Mutating a minibinder against a hemerythrin-like domain

A tyrosine on one of the target's helices is the landmark of this site, with a pair of isoleucines just before it and a run of charged side chains after it. The target is a hemerythrin-like domain-containing protein from the Bacteroidota/Chlorobiota group, and the binder is a helical minibinder of 66 residues. All structures and binding outcomes here were predicted by computer, and none was measured in an experiment.

Target sequence: MKHFNWKKIYDTGIVEIDKQHRHLFEIANAFYDELFSETSVPDNKKIFKILENLKDFSEFHCKYEKKIYPSEIVQQFFNIENMLVERIEELKDLYKSNNIIVLYGFAEFLRKWLLKHILILNAKDFKELLKKETFSLSCN

Starting binder: MKEEIIEFAKEAAKNGGSPEEAEEAVDRFLERVGLDSDDLSDAEKRALYEIVENYSDEFIDYLEEQ

In the starting model, the binder's first and third helices covered that tyrosine, Y104, and the target's I100 and I101. The third helix also met target R87 and E90, while the fourth lay along target K112, L115, K116, L119 and I120. Every mutation below is in the binder. Each mutant was made from the current lead, initially the starting binder, and compared with it.

1. A47->T/L48->E/E53->R changed two third-helix residues that rested on target I101, and a loop residue whose backbone hydrogen-bonded to target K112. Scored against the current lead, the mutant's predicted binding was judged far worse. No reliable bound arrangement emerged. A carboxylate would suit the nonpolar I101 poorly, and an arginine might be repelled by K112, but the effects could not be separated.

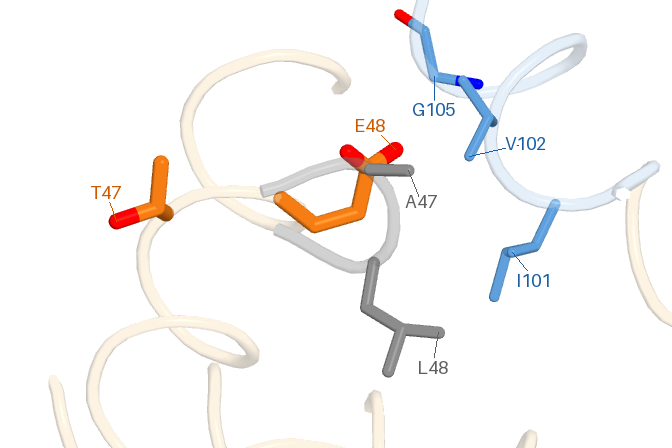
Close-up of L48->E/A47->T with target I101, V102 and G105, where, as in all the close-ups, old side chains are gray, new ones orange and target residues blue. These views use one predicted model apiece and draw its polar contacts as dashes; the discussion ignores those that don't recur across predictions.

2. N54->E altered a fourth-helix asparagine that lay against target E108. The mutant's modelled grip on the target was far looser than before. The binder could no longer be placed with confidence, and this single mutation was responsible. The likely reason was repulsion, since a neutral amide beside a target glutamate had become a negative charge.

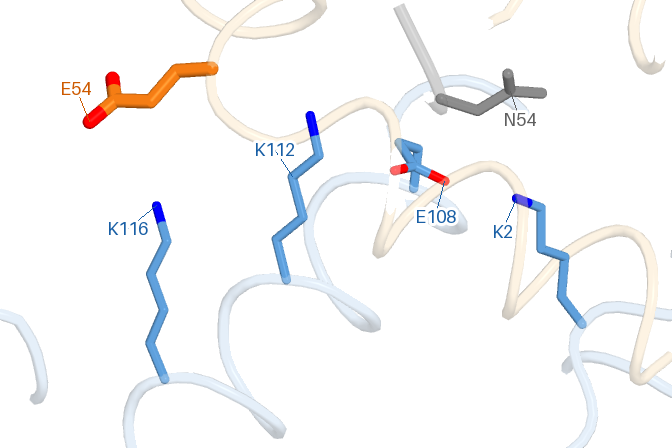
Close-up of N54->E with target K2, E108, K112 and K116.

3. A13->L/L48->F/E50->L enlarged a first-helix alanine touching target K2 and the leucine on target I101. It also replaced a third-helix glutamate that formed a salt bridge with target R87 and touched target G105. The predicted interface was far less stable, with no dependable pose. The larger side chains may have crowded the interface, though no one mutation could be blamed.

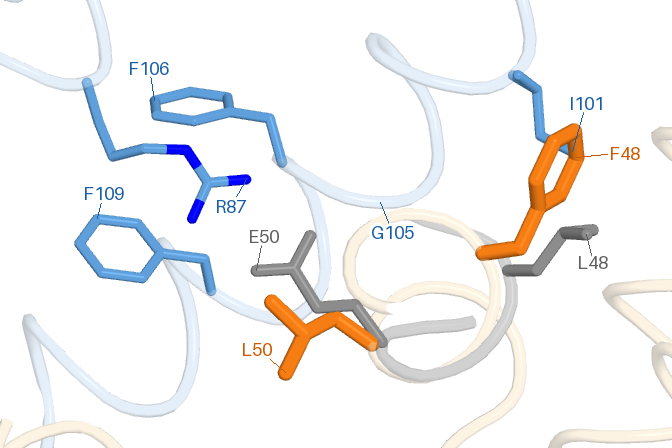
Close-up of E50->L/L48->F with target R87, I101, G105 and F109.

4. E50->D/I51->F/F59->H shortened the glutamate paired with target R87 and put a ring in place of the isoleucine on target Y104. It also exchanged a fourth-helix phenylalanine lying against target K116 and I120. Once these mutations were made, the binder was predicted to hold the target far more loosely than the current lead did. Its position was left uncertain. Extra bulk beside Y104 and a more polar ring beside I120 were both plausible costs.

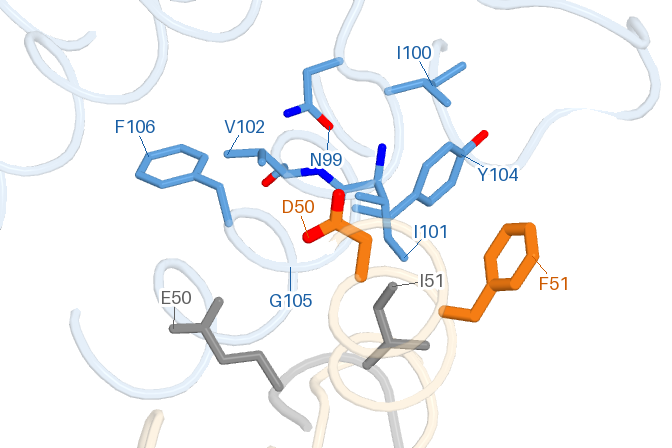
Close-up of I51->F/E50->D with target I101, Y104 and G105.

5. I5->L/F59->I/I60->S changed a first-helix contact with target I100 and I101, the ring on target K116 and I120, and an isoleucine nestled among target K112, L115 and K116. Computationally, this mutant bound very unfavorably compared with the current lead. No convincing complex formed. Lysine stems offer nonpolar surface, as leucine does, so smaller residues at 59 and 60 may have left too much of this patch uncovered.

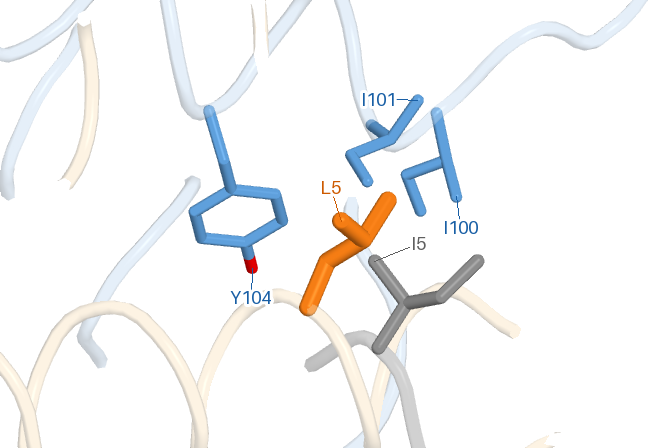
Close-up of I5->L with target I100, I101 and Y104.

6. E50->K/E53->D/E64->R reversed the charge facing target R87 and shortened the loop residue at target K112. It also reversed the charge of a fourth-helix glutamate lying against target I9 and L119. With these mutations, predicted binding was severely compromised. The model offered no trustworthy pose. A lysine facing R87 could have turned attraction into repulsion, although the other mutations may have contributed.

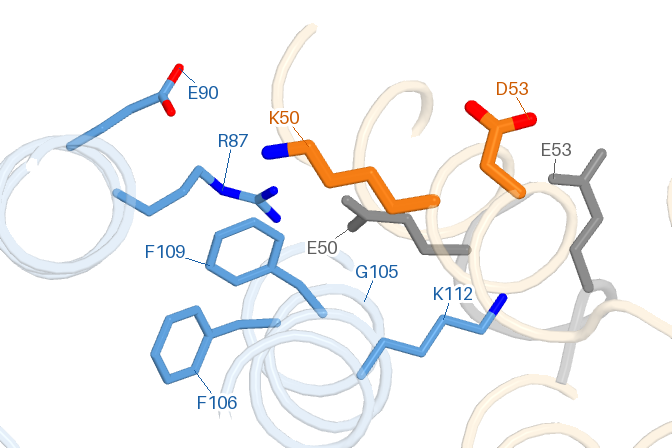
Close-up of E50->K/E53->D with target R87, E90, F109 and K112.

7. A9->M/E50->T lengthened a first-helix alanine on target Y104 and replaced the glutamate at target R87 and G105 with a small, neutral residue. When the mutant was scored against the current lead, its predicted binding was judged better, and both mutations were carried forward. M9 reached target F36 as well as Y104, while T50 gave up the salt bridge and settled against target E108 and F109. Binder M1 gained contact with target I100, and binder K2 hydrogen-bonded to the backbone of target S37 and S40. Meanwhile, binder K10 let go of target F36 and S37, and binder I51 left Y104. A flexible methionine plausibly fitted the aromatic pair, and threonine would sit more easily than glutamate beside E108. Neither mutation could take sole credit, but the R87 salt bridge was evidently dispensable in this combination.

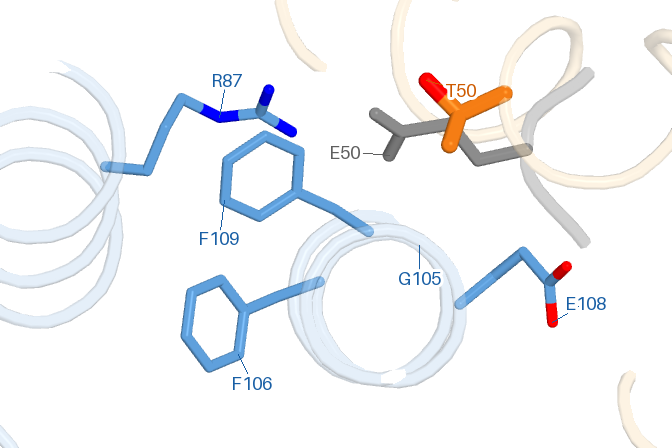
Close-up of E50->T with target R87, G105, E108 and F109.

8. M9->Y/E44->A replaced the methionine on target F36 and Y104, and trimmed a third-helix glutamate that hydrogen-bonded to target N99 and touched target I101. The predicted grip was far looser than before, and no clear binding mode remained. A rigid ring may not have fitted where methionine could bend, or the loss of the bond to N99 may have been the greater cost.

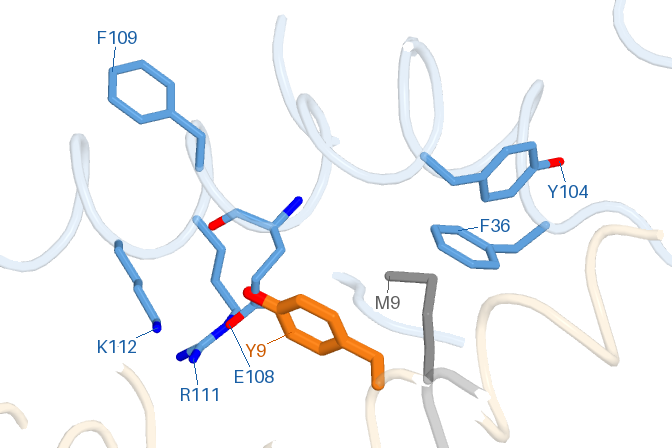
Close-up of M9->Y with target F36, Y104 and E108.

9. K2->I/L63->W/Q66->F changed the first-helix lysine bonded to the backbone of target S37 and S40, and a fourth-helix leucine on target L119 and I120. The terminal glutamine it replaced had only grazed target A123 and K124. The modelled interface was much less stable, and the binder found no secure placement. Isoleucine cannot donate side-chain hydrogen bonds as lysine does, and tryptophan may have been too large for its spot.

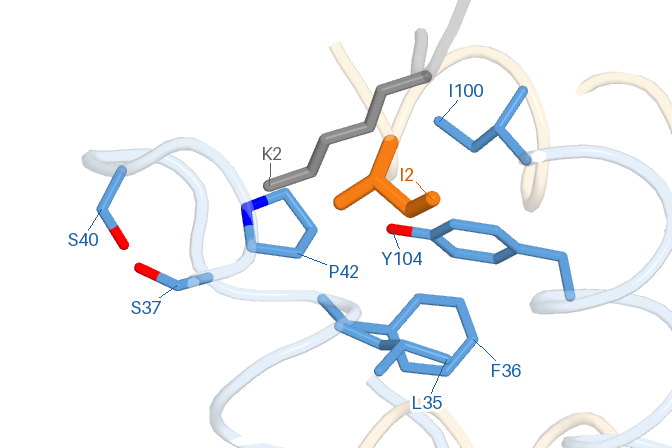
Close-up of K2->I with target L35, F36, S37 and S40.

10. I6->V/L48->H/Y55->N shortened a first-helix isoleucine on target F36 and Y104, and altered the leucine on target I101. The fourth-helix tyrosine it removed had no consistent target contact. Once mutated, the binder was expected to grip far more loosely than the current lead. No pose could be trusted. Thinner nonpolar packing was one possible cause, but this was another mutant with a different residue at 48 and companion mutations that obscured its role.

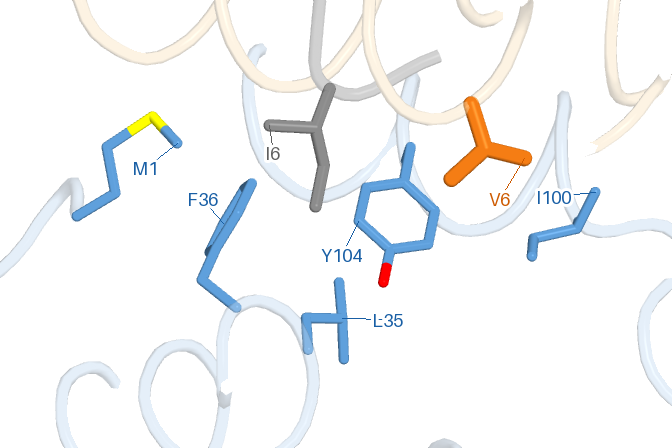
Close-up of I6->V with target L35, F36, I100 and Y104.

11. F29->Y/L35->I/Y55->R added a hydroxyl to a second-helix ring touching target I101 and reshaped a binder loop leucine that just brushed the same residue. Binder Y55, with no lasting target contact, became charged. Computationally, the mutant compared very unfavorably with the current lead, yielding no well-defined complex. The sparse contacts did little to explain so large a change, and the binder's own packing may have been disturbed.

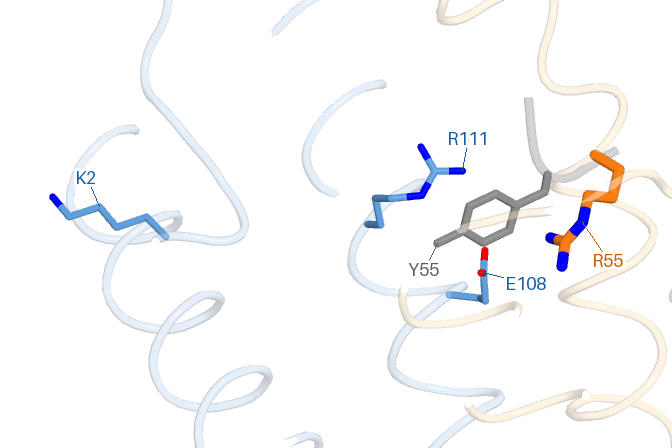
Close-up of Y55->R with target K2, E108 and R111.

12. K2->F/L35->F/F59->Y put rings in place of the lysine bonded to target S37 and S40 and the loop leucine at the edge of target I101. It also added a hydroxyl to the phenylalanine on target K116. Binding was predicted to be badly compromised, and the docking was unresolved. As in mutant 9, position 2 had lost its hydrogen-bonding side chain, a shared feature that suggested a cause without proving one.

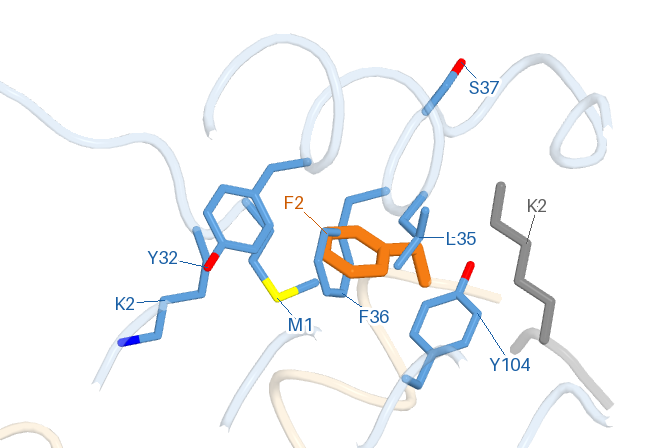
Close-up of K2->F with target L35, F36, S37 and Y104.

13. V26->I/E53->G/D57->N enlarged a second-helix valine with no regular target contact and removed the side chain of the loop residue bonded to target K112. It also neutralized a fourth-helix aspartate that by then only skimmed K112. Against the current lead, computed binding was judged better, and all three mutations were kept. N57 formed a hydrogen bond with target R111, G53 retained the backbone bond to K112, and I26 still made no steady contact. The new bond was the most visible explanation, although a more flexible loop or better internal packing could also have helped.

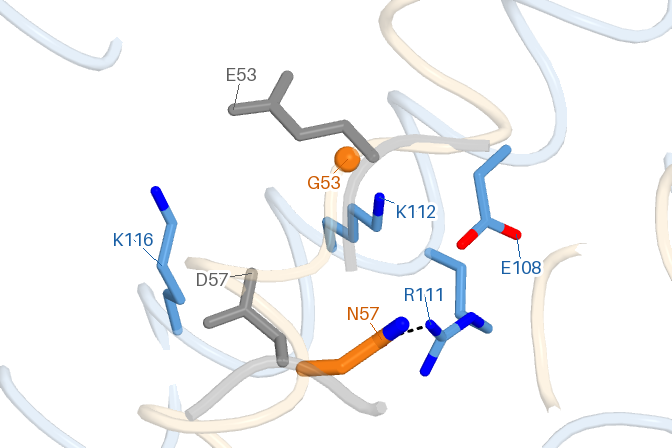
Close-up of D57->N/E53->G with target E108, R111, K112 and K116.

14. E64->Y replaced a glutamate that, in the current lead, formed a salt bridge with target K7 and lay against target I9 and L119. The predicted grip was looser than before. The tyrosine found no consistent partner. Elsewhere on the fourth helix, binder S56 lost contact with target K112, N57 its bond to target R111, and I60 its contact with target L115. The glutamate had probably helped hold this helix in position.

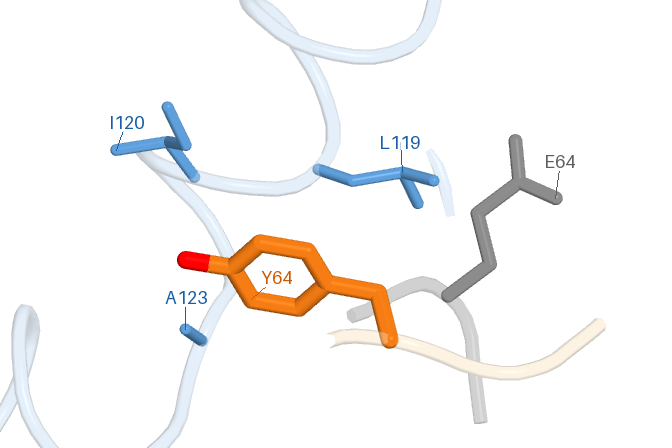
Close-up of E64->Y with target L119, I120 and A123.

15. M1->V/L35->D shortened the binder's first residue, which rested on target I100 and I101, and put a charge on the loop leucine that grazed I101. The interface was predicted to be far less stable, with no credible bound pose. Valine may have lacked the reach of methionine, and aspartate may have been ill suited to the nonpolar surroundings.

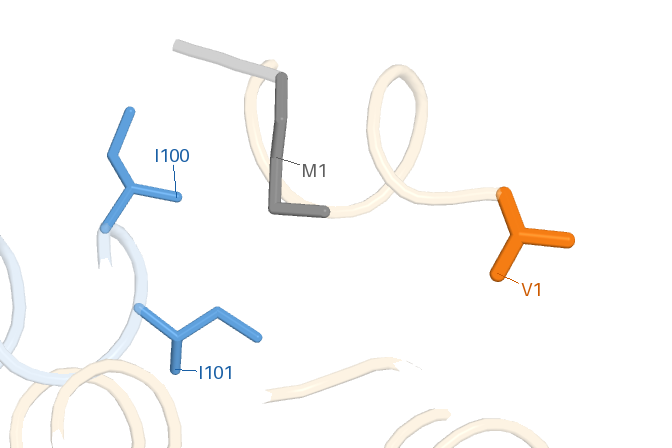
Close-up of M1->V with target I100 and I101.

16. K2->R kept the positive charge on the side chain that hydrogen-bonded to the backbone of target S37 and S40. With this mutation, the binder was predicted to grip the target more tightly, and the mutant became the current lead. R2 bonded to the backbone of target L35 and S37, lay against target P42 and Y104, and also hydrogen-bonded to Y104. The broad guanidinium group probably helped by donating hydrogen bonds in several directions while offering a flat face for packing. Isoleucine and phenylalanine could have offered only the packing.

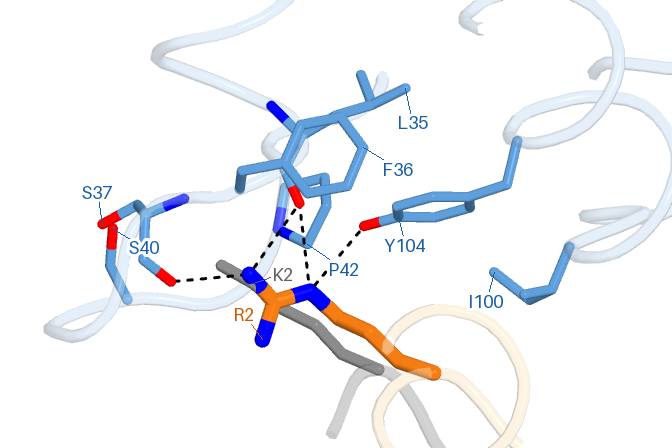
Close-up of K2->R with target L35, S37, S40, P42 and Y104.

17. E64->Q removed the charge but kept the shape of the glutamate at target K7, I9 and L119. Computationally, the mutant bound unfavorably compared with the current lead. Q64 touched target M83 instead, and binder S56 lost its contact with target K112 and its packing and hydrogen bond with target K116. Since tyrosine and the similarly sized glutamine both fell short, the negative charge seemed to be what mattered. That reading also fitted the arginine in mutant 6.

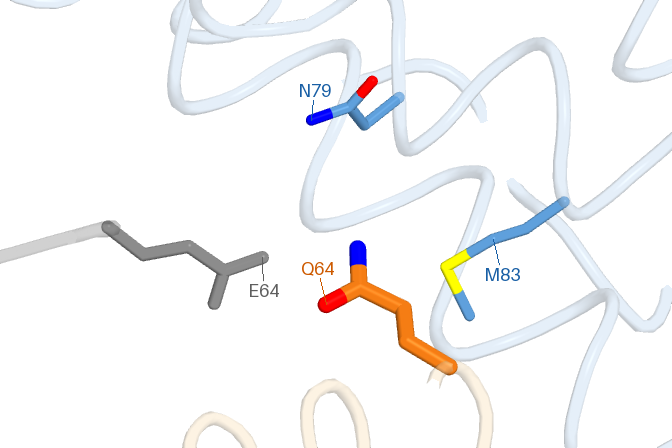
Close-up of E64->Q with target N79 and M83.

18. G53->E/F59->Y restored glutamate at the loop position whose backbone bonded to target K112, and added a hydroxyl to the ring on target K116 and I120. Predicted binding was essentially untouched, so the current lead was retained. E53 kept the backbone bond and added packing and a salt bridge with K112. Y59 stayed on K116 but left I120, and binder S56 no longer lay against K116. Gains and losses may have cancelled. The result also suggested that F59->Y alone had not caused the drop in mutant 12.

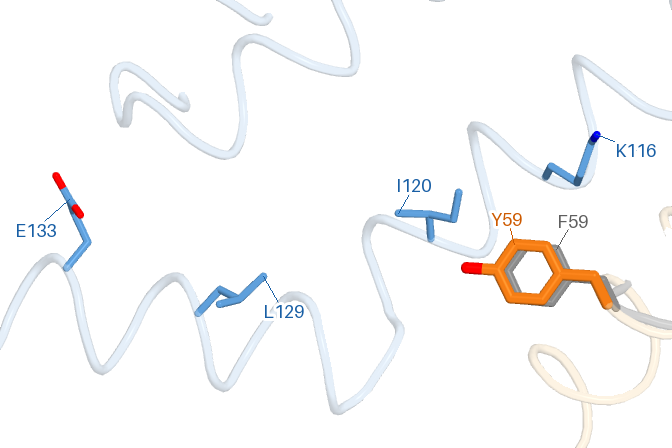
Close-up of F59->Y with target K116, I120, L129 and E133.

The best design overall was mutant 16, which carried K2->R/A9->M/V26->I/E50->T/E53->G/D57->N. Its predicted binding was far better than that of the starting binder, and its interface was modelled with confidence.

Final binder: MREEIIEFMKEAAKNGGSPEEAEEAIDRFLERVGLDSDDLSDAEKRALYTIVGNYSNEFIDYLEEQ

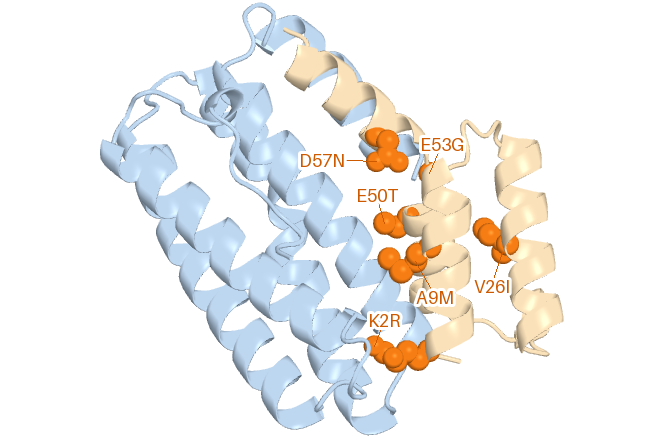
The whole final complex, with the target in pale blue, the binder in pale orange and the side chains that differ from the start as orange spheres.

The predictions favored nonpolar cover over the target's hydrophobic patches, with specific polar contacts at their edges. Binder I5, I6 and M9 covered target Y104, with I6 and M9 also reaching F36. Binder M1, F29, A47 and L48 surrounded target I101, while E44 bonded to target N99. Along the fourth helix, binder F59, I60 and L63 covered target L115, L119, I120 and the stems of K112 and K116.

The clearest preferences came from single mutations: arginine over lysine at binder position 2, facing target Y104 and the backbone around S37; glutamate at 64, facing target K7; and asparagine over glutamate at 54, which started beside target E108. Methionine at 9, threonine at 50 and asparagine at 57 were favored only in combination with other mutations. Position 53 held target K112 through its backbone and accepted either glycine or glutamate.

The predictions argued against an acid at 54 and against losing the acid at 64. More tentatively, they disfavored nonpolar side chains at 2, polar or bulkier ones around target I101, and smaller ones at 59 and 60, since those appeared only alongside other mutations.